The target was a RelE/ParE family toxin from a type II toxin-antitoxin system.

Target sequence: MVWKSKNVRIIFKDDAKISYKRLNAIVKDQKSKNTNKSFEISLLNSIEQKISILKTNPFYGDNISKKIIPEKYDVSNLWRMEITGYWRMLYAIEGTDIEIICFILDILDHDSYNKIFRYRKR

Starting minibinder sequence: MTKKELKRELKSKIKFSRMYLEELYSGGDESIKDNSPPSPYAFLSKEEIEILIKILDILDKIVNKIFKGV

Computed backbone of the complex, before any changes:
Amino acid sequence: MVWKSKNVRIIFKDDAKISYKRLNAIVKDQKSKNTNKSFEISLLNSIEQKISILKTNPFYGDNISKKIIPEKYDVSNLWRMEITGYWRMLYAIEGTDIEIICFILDILDHDSYNKIFRYRKR
Amino acid sequence: MTKKELKRELKSKIKFSRMYLEELYSGGDESIKDNSPPSPYAFLSKEEIEILIKILDILDKIVNKIFKGV
Repeated sequence: MVWKSKNVRIIFKDDAKISYKRLNAIVKDQKSKNTNKSFEISLLNSIEQKISILKTNPFYGDNISKKIIPEKYDVSNLWRMEITGYWRMLYAIEGTDIEIICFILDILDHDSYNKIFRYRKR
Repeated sequence: MTKKELKRELKSKIKFSRMYLEELYSGGDESIKDNSPPSPYAFLSKEEIEILIKILDILDKIVNKIFKGV
């Protein structure tokens, strides 16, 4: 089957949208005060790099087994990308006839990620 | 495919559709720079999107009833 390349759309939802907007606000404030190196700047840059990767390869991340997907996400697929500082970006992939959509569902530090996946085993 | 897996697939499809429509309804967040191309569904009015979201909420309730106890 010959198949044309589809556009990849990135949509931040719910907790990920809040986290991303908050991070951008923090970085903007830091830069306005002449802070050009910080963990928040490194984190934001890493997120932007991973989004750029997803736009060319939405399957680059690790596929999380359907059996261990936390119920809070209520999705049939979940993917994970590691970002700087042991943070994780969680996303779901959905396709249409004309595009692929990556829904960024959560952006979690190491401890928050472990708590969510530890409590989800049930 | 089990009945439990089918329920999960149906609810996931409803959730994905709802999340996309919510993004269309808001017009995206202007404070979030996103270089994605315009949505192929940009022709929908806000009123049409509201109706579609209500339909998806009804479908979600129906799925819950059909798969009660699963």

All structures and effects on binding described here were computed, and none was measured in a laboratory.

The first design made the replacement Ser39Glu in the binder's loop, where serine had grazed target Arg9. Recognition of the target was predicted to deteriorate relative to the starting binder, which remained the reference. Glutamate found no steady partner despite the nearby positive charge, and binder Pro37 lost its packing against target Asn7, suggesting a disturbed loop.

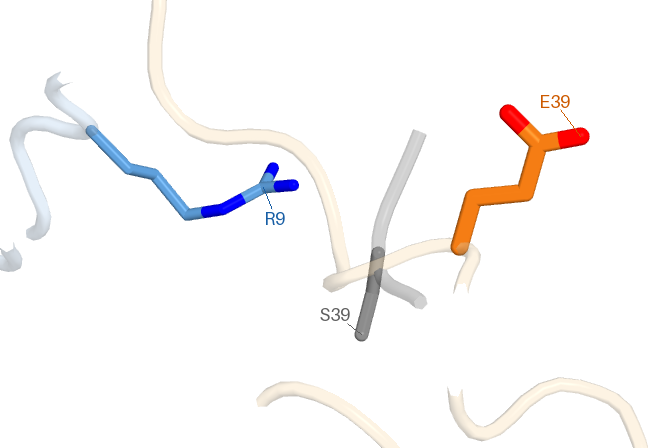
Ser39Glu beside target Arg9, with the old side chain in gray, the new one in orange and the target in blue. Only one of the repeated predictions is pictured each time, with dashes for its possible hydrogen bonds; the text follows the consensus of the predictions, so the two can differ.

The next design combined Tyr20Thr and Glu22Ile in the first helix with Asp29Arg in the loop. Binder Tyr20 had rested on target Ile11 and Ile101 and hydrogen-bonded to Glu99, while the two acids had paired with target Lys13 and Lys21, respectively. The complex was predicted to form far less readily. No reliable pose emerged, perhaps because aromatic packing and both salt bridges were removed together.

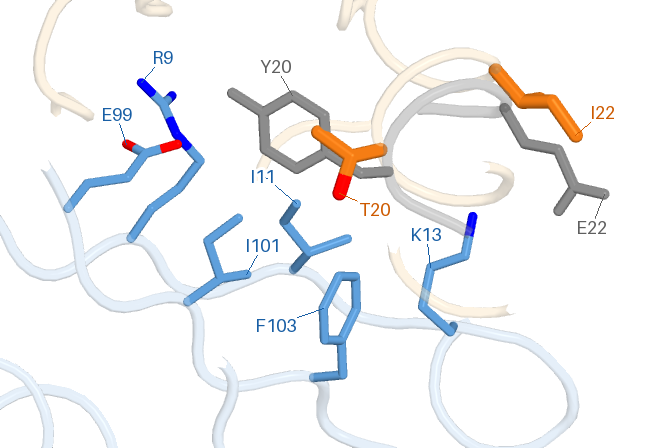
Tyr20Thr and Glu22Ile with target Ile11, Lys13, Glu99 and Ile101.

Phe16Tyr, Met19Trp and Glu23Tyr all lay in the first helix. Phenylalanine had touched target Val75, Ala92, Glu94 and Phe103; methionine, target Lys13, Phe103 and Leu105; and glutamate, target Ile11 and Lys17. In the prediction, the set strongly disfavored complex formation. The binder could not be placed with confidence, and the larger side chains may have crowded the interface.

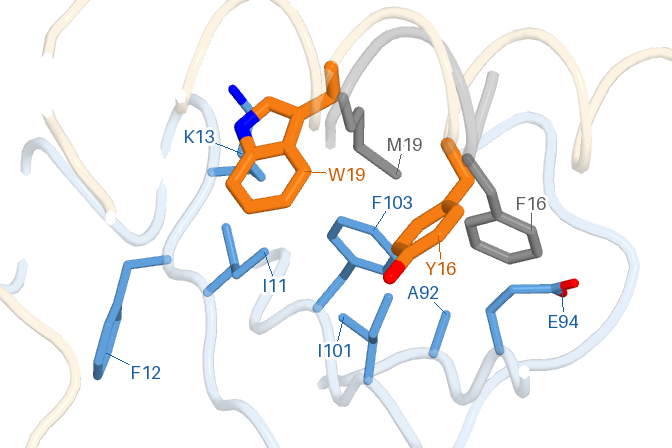
Phe16Tyr and Met19Trp laid onto the reference pose, near target Lys13, Ala92 and Phe103.

Glu23Tyr was then tried alone, removing an acid that had packed against target Ile11 and formed a salt bridge with Lys17. Carrying it, the binder was improved in predicted binding and became the reference. The ring lay against target Arg9 and Ile11, probably covering that strand better. The preceding loss therefore seemed to involve Phe16Tyr, Met19Trp or both.

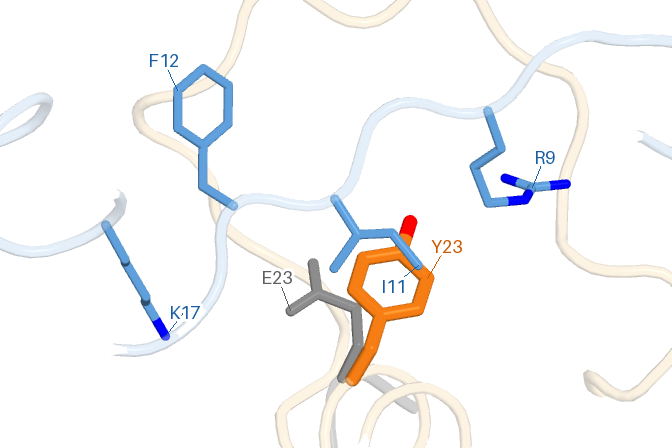
Glu23Tyr with target Arg9, Ile11 and Lys17.

Lys15Glu reversed the charge of a first-helix residue that had leaned on target Tyr73 and Asp74 and hydrogen-bonded to the Tyr73 backbone. Recognition was expected to deteriorate sharply. There was no dependable pose to inspect, but repulsion from target Asp74 was a plausible cause.

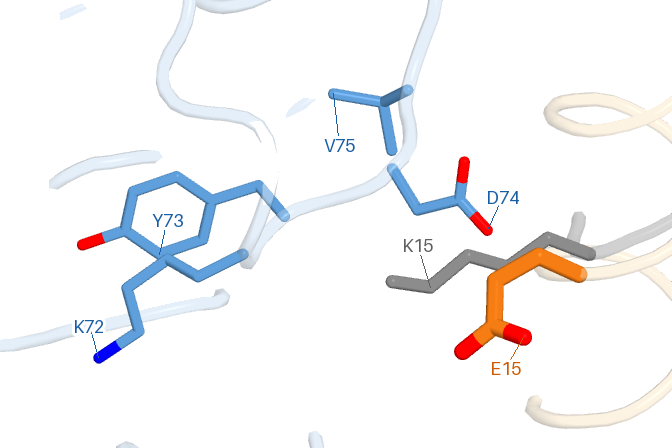
Lys15Glu laid onto the reference pose, near target Tyr73 and Asp74.

Tyr20Phe came with Lys33Glu and Tyr41Arg, both at loop positions without steady target contacts. Binder Tyr20 had packed against target Ile11, Ile101 and Phe103 and hydrogen-bonded to Glu99. The complex was computed to form far less readily, and its arrangement was uncertain. Losing the tyrosine hydroxyl may have mattered, though the loop replacements could not be excluded.

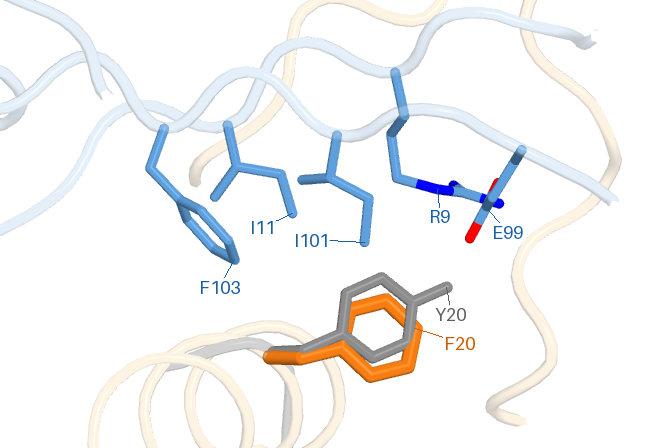
Tyr20Phe with target Ile11, Glu99, Ile101 and Phe103.

Another design joined Phe16Tyr, Pro37Lys and Lys65Glu. Phenylalanine had occupied the patch around target Phe103, the loop proline had touched target Asn7 and bonded through its backbone to Arg9, and the second-helix lysine had no steady partner. Together they strongly disfavored the modelled complex. Binder Tyr16 kept the same neighbors and Lys37 kept the backbone bond, but packing against target Asn7 and Leu105 was lost. A poorly accommodated hydroxyl or a looser loop could have been responsible.

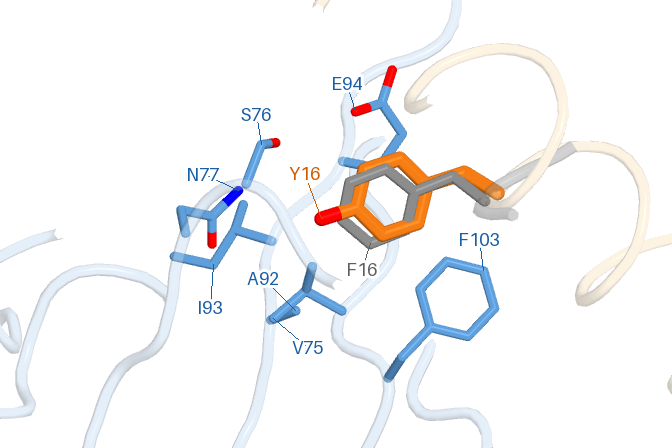
Phe16Tyr with target Val75, Ala92, Glu94 and Phe103.

Lys11Gln neutralized a first-helix residue that had only brushed target Asp74. Relative to the reference, predicted binding was impaired. Glutamine made no steady contact, and binder Lys15 lost its hydrogen bond to the backbone of target Tyr73. The charge had perhaps supplied useful attraction even without a salt bridge.

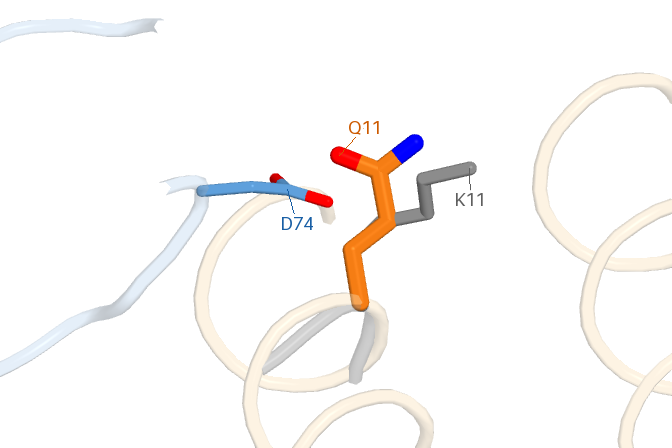
Lys11Gln beside target Asp74.

Phe16Leu, at the patch around target Phe103, was combined with Asp29Asn and Ser39Thr in the loop. The aspartate had lightly touched target Lys17 and Lys21, and the serine target Arg9. Recognition was predicted to deteriorate. Leucine kept target Val75, Glu94 and Phe103 but lost Ala92, and both new loop residues made only glancing contacts. Binder Asp34 also lost its salt bridge to target Lys55, so the cost could have arisen in either helix or loop.

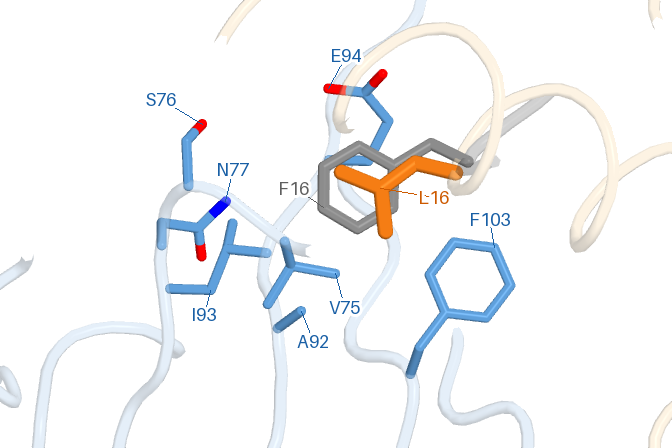
Phe16Leu with target Val75, Ala92, Glu94 and Phe103.

Lys15Leu put a nonpolar side chain where lysine had packed against target Tyr73 and Asp74 and bonded to the Tyr73 backbone. The complex was predicted to form more readily, and this design, retaining Glu23Tyr, became the reference. Leucine only skimmed the target, but binder Arg8 gained packing against target Val75 and binder Tyr20 a hydrogen bond to target Arg9, while binder Glu22 lost its salt bridge to target Lys13. The benefit may have come indirectly, from how the helix settled.

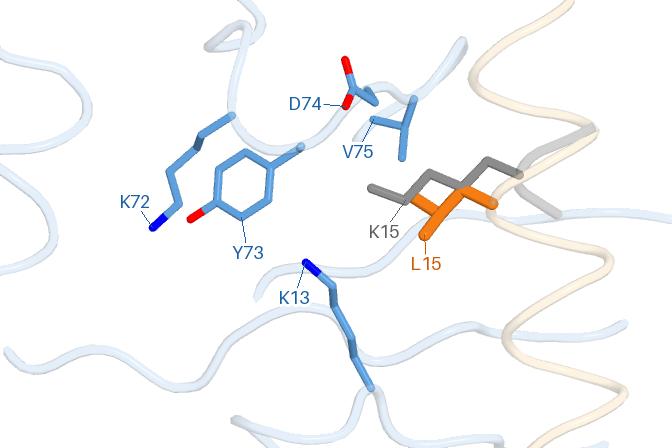
Lys15Leu with target Lys13, Tyr73, Asp74 and Val75.

Phe16Leu was next grouped with Glu30Ser and Ser31Phe in the loop. Binder Phe16 still sat by target Phe103, binder Glu30 had no steady partner, and binder Ser31 lay against target Tyr20 and Lys21. The combination was computed to disfavor complex formation strongly. Without a trustworthy pose, the contacts could not show which replacement was responsible.

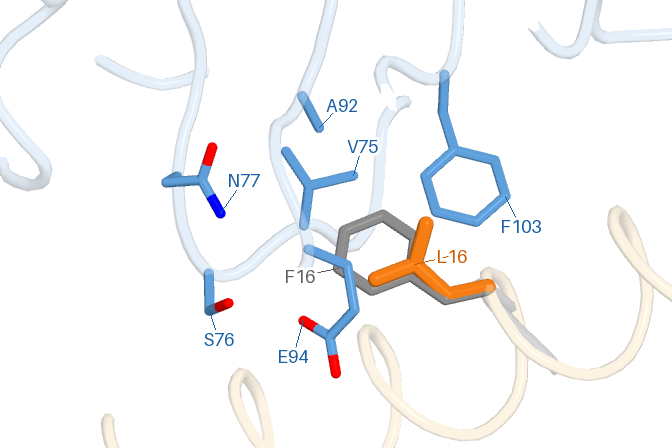
Phe16Leu laid onto the reference pose, near target Val75, Glu94 and Phe103.

Ser12Tyr enlarged a first-helix residue that had nestled against target Val75 and Ser76, hydrogen-bonding to the latter's backbone and side chain. Carrying it, the binder was greatly impaired in predicted binding. Tyrosine kept target Val75 and bonded to Glu94 but gave up Ser76, and binder Arg8 lost its hold on target Lys66 and Ser76. The ring was probably too bulky for this close approach.

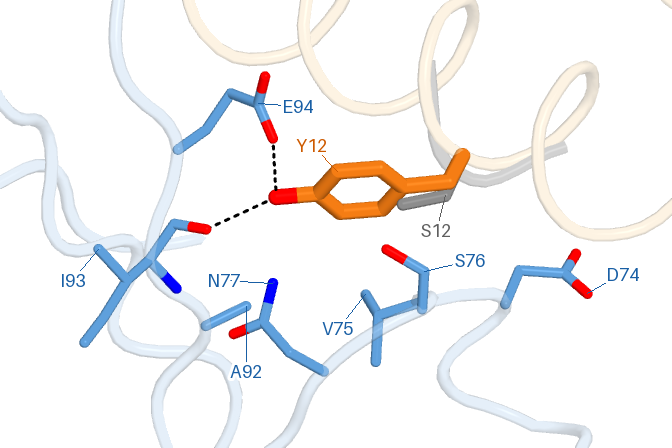
Ser12Tyr with target Val75, Ser76 and Glu94.

One helical turn earlier, Arg8Thr shortened a residue that had hydrogen-bonded to the backbone of target Lys66 and lain along Val75 and Ser76. Modelled recognition deteriorated severely. No reliable pose remained, and threonine presumably lacked the reach to span those residues.

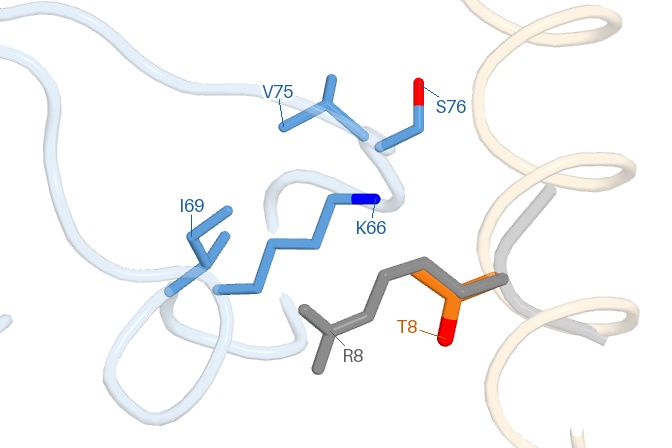
Arg8Thr laid onto the reference pose, near target Lys66, Val75 and Ser76.

Phe16Leu and Ser31Phe were then combined with Ser26Trp in the first helix. Binder Phe16 had covered target Val75, Ala92, Glu94 and Phe103, binder Ser31 had met target Tyr20 and Lys21, and binder Ser26 had grazed target Lys17. The complex was expected to form more readily, and all three replacements entered the reference. Leucine kept only target Glu94 and Phe103, and tryptophan made no steady contact, but the new phenylalanine spread across target Phe12, Lys17, Tyr20 and Lys21. That broader packing was a plausible contribution, although none of the three was tested alone.

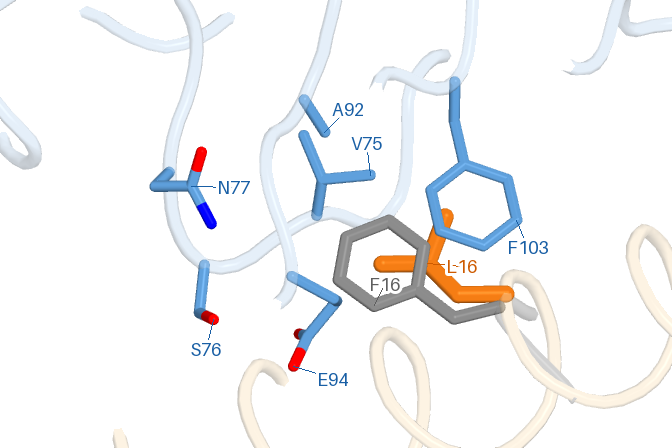
Phe16Leu among target Val75, Ala92, Glu94 and Phe103.

Lys65Glu by itself reversed a charge in the second helix, at a position with no steady target contact. It left predicted complex formation about the same and was not carried forward. Glutamate found no partner either, as suited a position away from the interface.

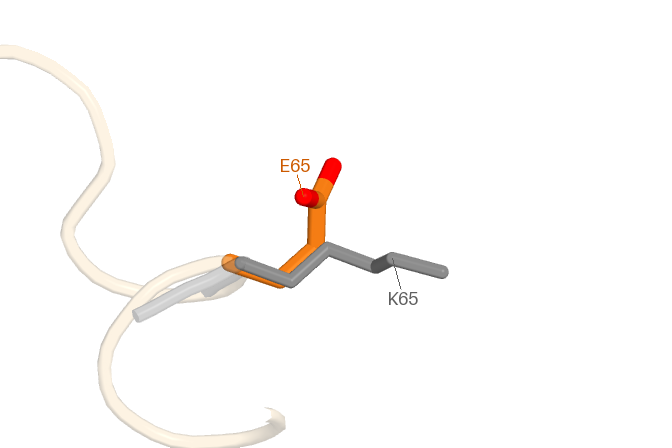
Lys65Glu, with no target residue close enough to be drawn.

Glu22Asn, Glu30Ser and Ala42Ser were made together. Binder Glu22 had sat near the like charge of target Asp14, binder Glu30 had brushed target Lys21, and the loop alanine had no steady contact. Against the reference, computed binding was severely impaired. The pose was unresolved, so any relief of repulsion had apparently been outweighed.

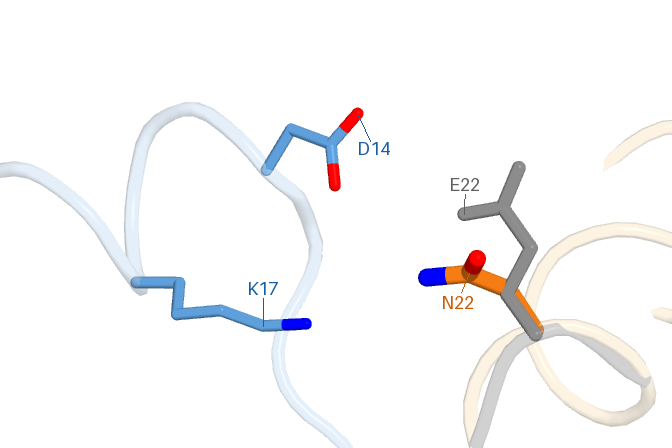
Glu22Asn laid onto the reference pose, near target Asp14 and Lys17.

Glu22Asn alone removed the acid beside target Asp14. Recognition was predicted to deteriorate sharply, again with no dependable pose. The reference's contacts did not explain this. Asparagine may have suited the helix less well, or the acid may have been attracted to target Lys13, its earlier partner.

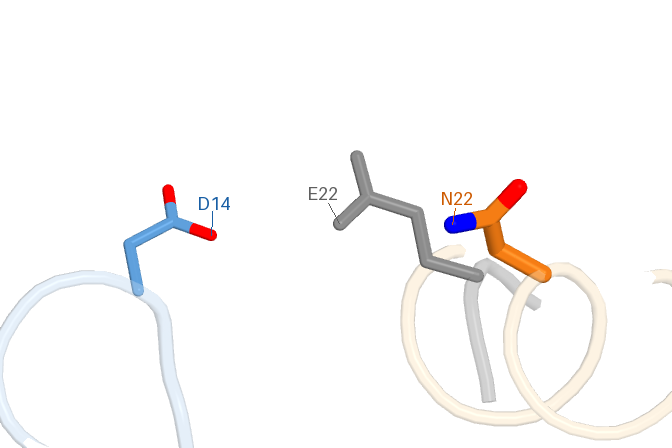
Glu22Asn beside target Asp14.

Glu30Ser alone removed the loop acid that had lightly touched target Lys21. The complex was predicted to form far less readily, and the binder could not be placed reliably. So slight a contact did not account for the loss, though longer-range attraction or loop shape might have. The result suggested why Phe16Leu and Ser31Phe had fared poorly with Glu30Ser but well with Ser26Trp.

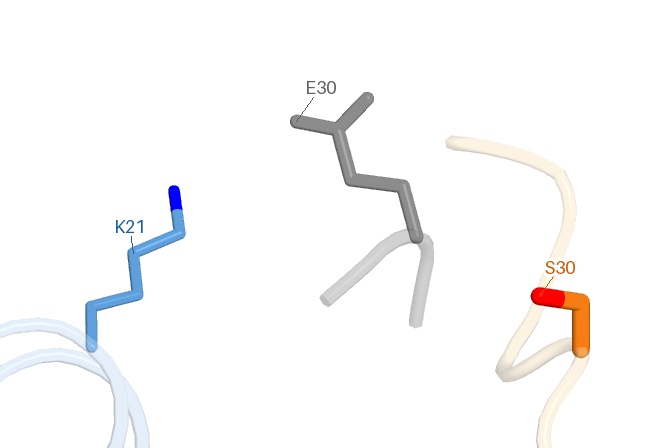
Glu30Ser laid onto the reference pose, near target Lys21.

Leu15Lys and Phe31Ser restored two starting residues, alongside Ser36Gly in the loop. Leucine had rested on target Asp74, phenylalanine on target Phe12, Lys17, Tyr20 and Lys21, and serine had skimmed target Val8 and Arg9. In the prediction, the set strongly disfavored complex formation. Lysine regained its bond to the backbone of target Tyr73 but sat near the like charge of target Lys13, binder Ser31 kept only target Tyr20, and glycine grazed target Asn7. Repulsion, lost packing and loop flexibility could each have contributed.

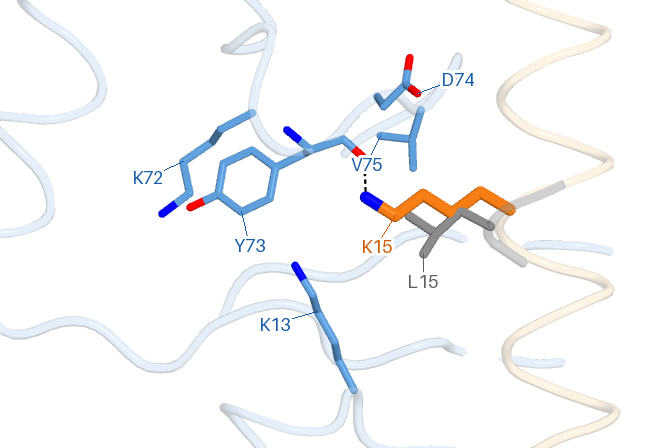
Leu15Lys with target Lys13, Tyr73 and Asp74.

The best design overall carried Lys15Leu, Phe16Leu, Glu23Tyr, Ser26Trp and Ser31Phe. It was predicted to bind far better than the starting binder, with a confidently modelled interface.

Final sequence: MTKKELKRELKSKILLSRMYLEYLYWGGDEFIKDNSPPSPYAFLSKEEIEILIKILDILDKIVNKIFKGV

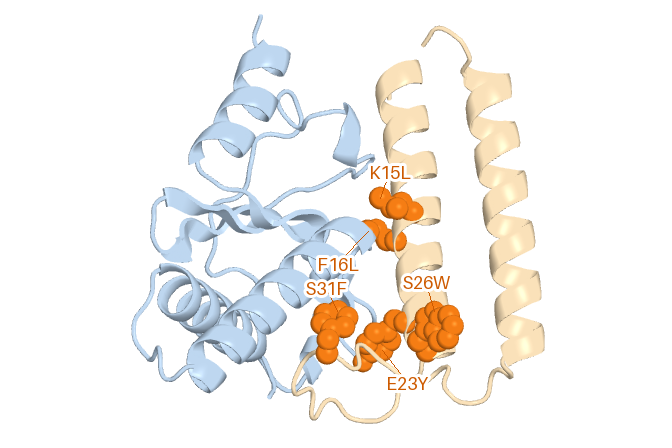
The whole final complex, with the target in pale blue, the binder in pale orange and side chains that differ from the start as orange spheres.

The predictions favored a binder whose first helix lay across the target's strands and adjoining loop. At one end, they preferred the long Arg8, positive Lys11 and small, hydrogen-bonding Ser12, together facing target Lys66 and Asp74 to Ser76, with leucine at binder position 15. In the middle, the binder's nonpolar Leu16 and Met19 met target Phe103. Further along, binder Tyr20 and Tyr23 both covered target Ile11 and hydrogen-bonded to target Arg9, and the former also bonded to target Glu99. The binder's loop added the aromatic Phe31 against target Phe12 and the neighboring helix, the acidic Asp29 against target Lys17, and a backbone bond from Pro37 to target Arg9. Among the retained replacements, only Lys15Leu and Glu23Tyr were supported individually.

The predictions argued against bulk at binder position 12, a short side chain at 8, loss of the charge at 11 and an acid at 15 or 39. They also strongly favored keeping binder Glu22 and Glu30, however dispensable their contacts looked. Enlarging positions 16 and 19 or replacing binder Tyr20 fared poorly too, although those changes were seen only in combinations.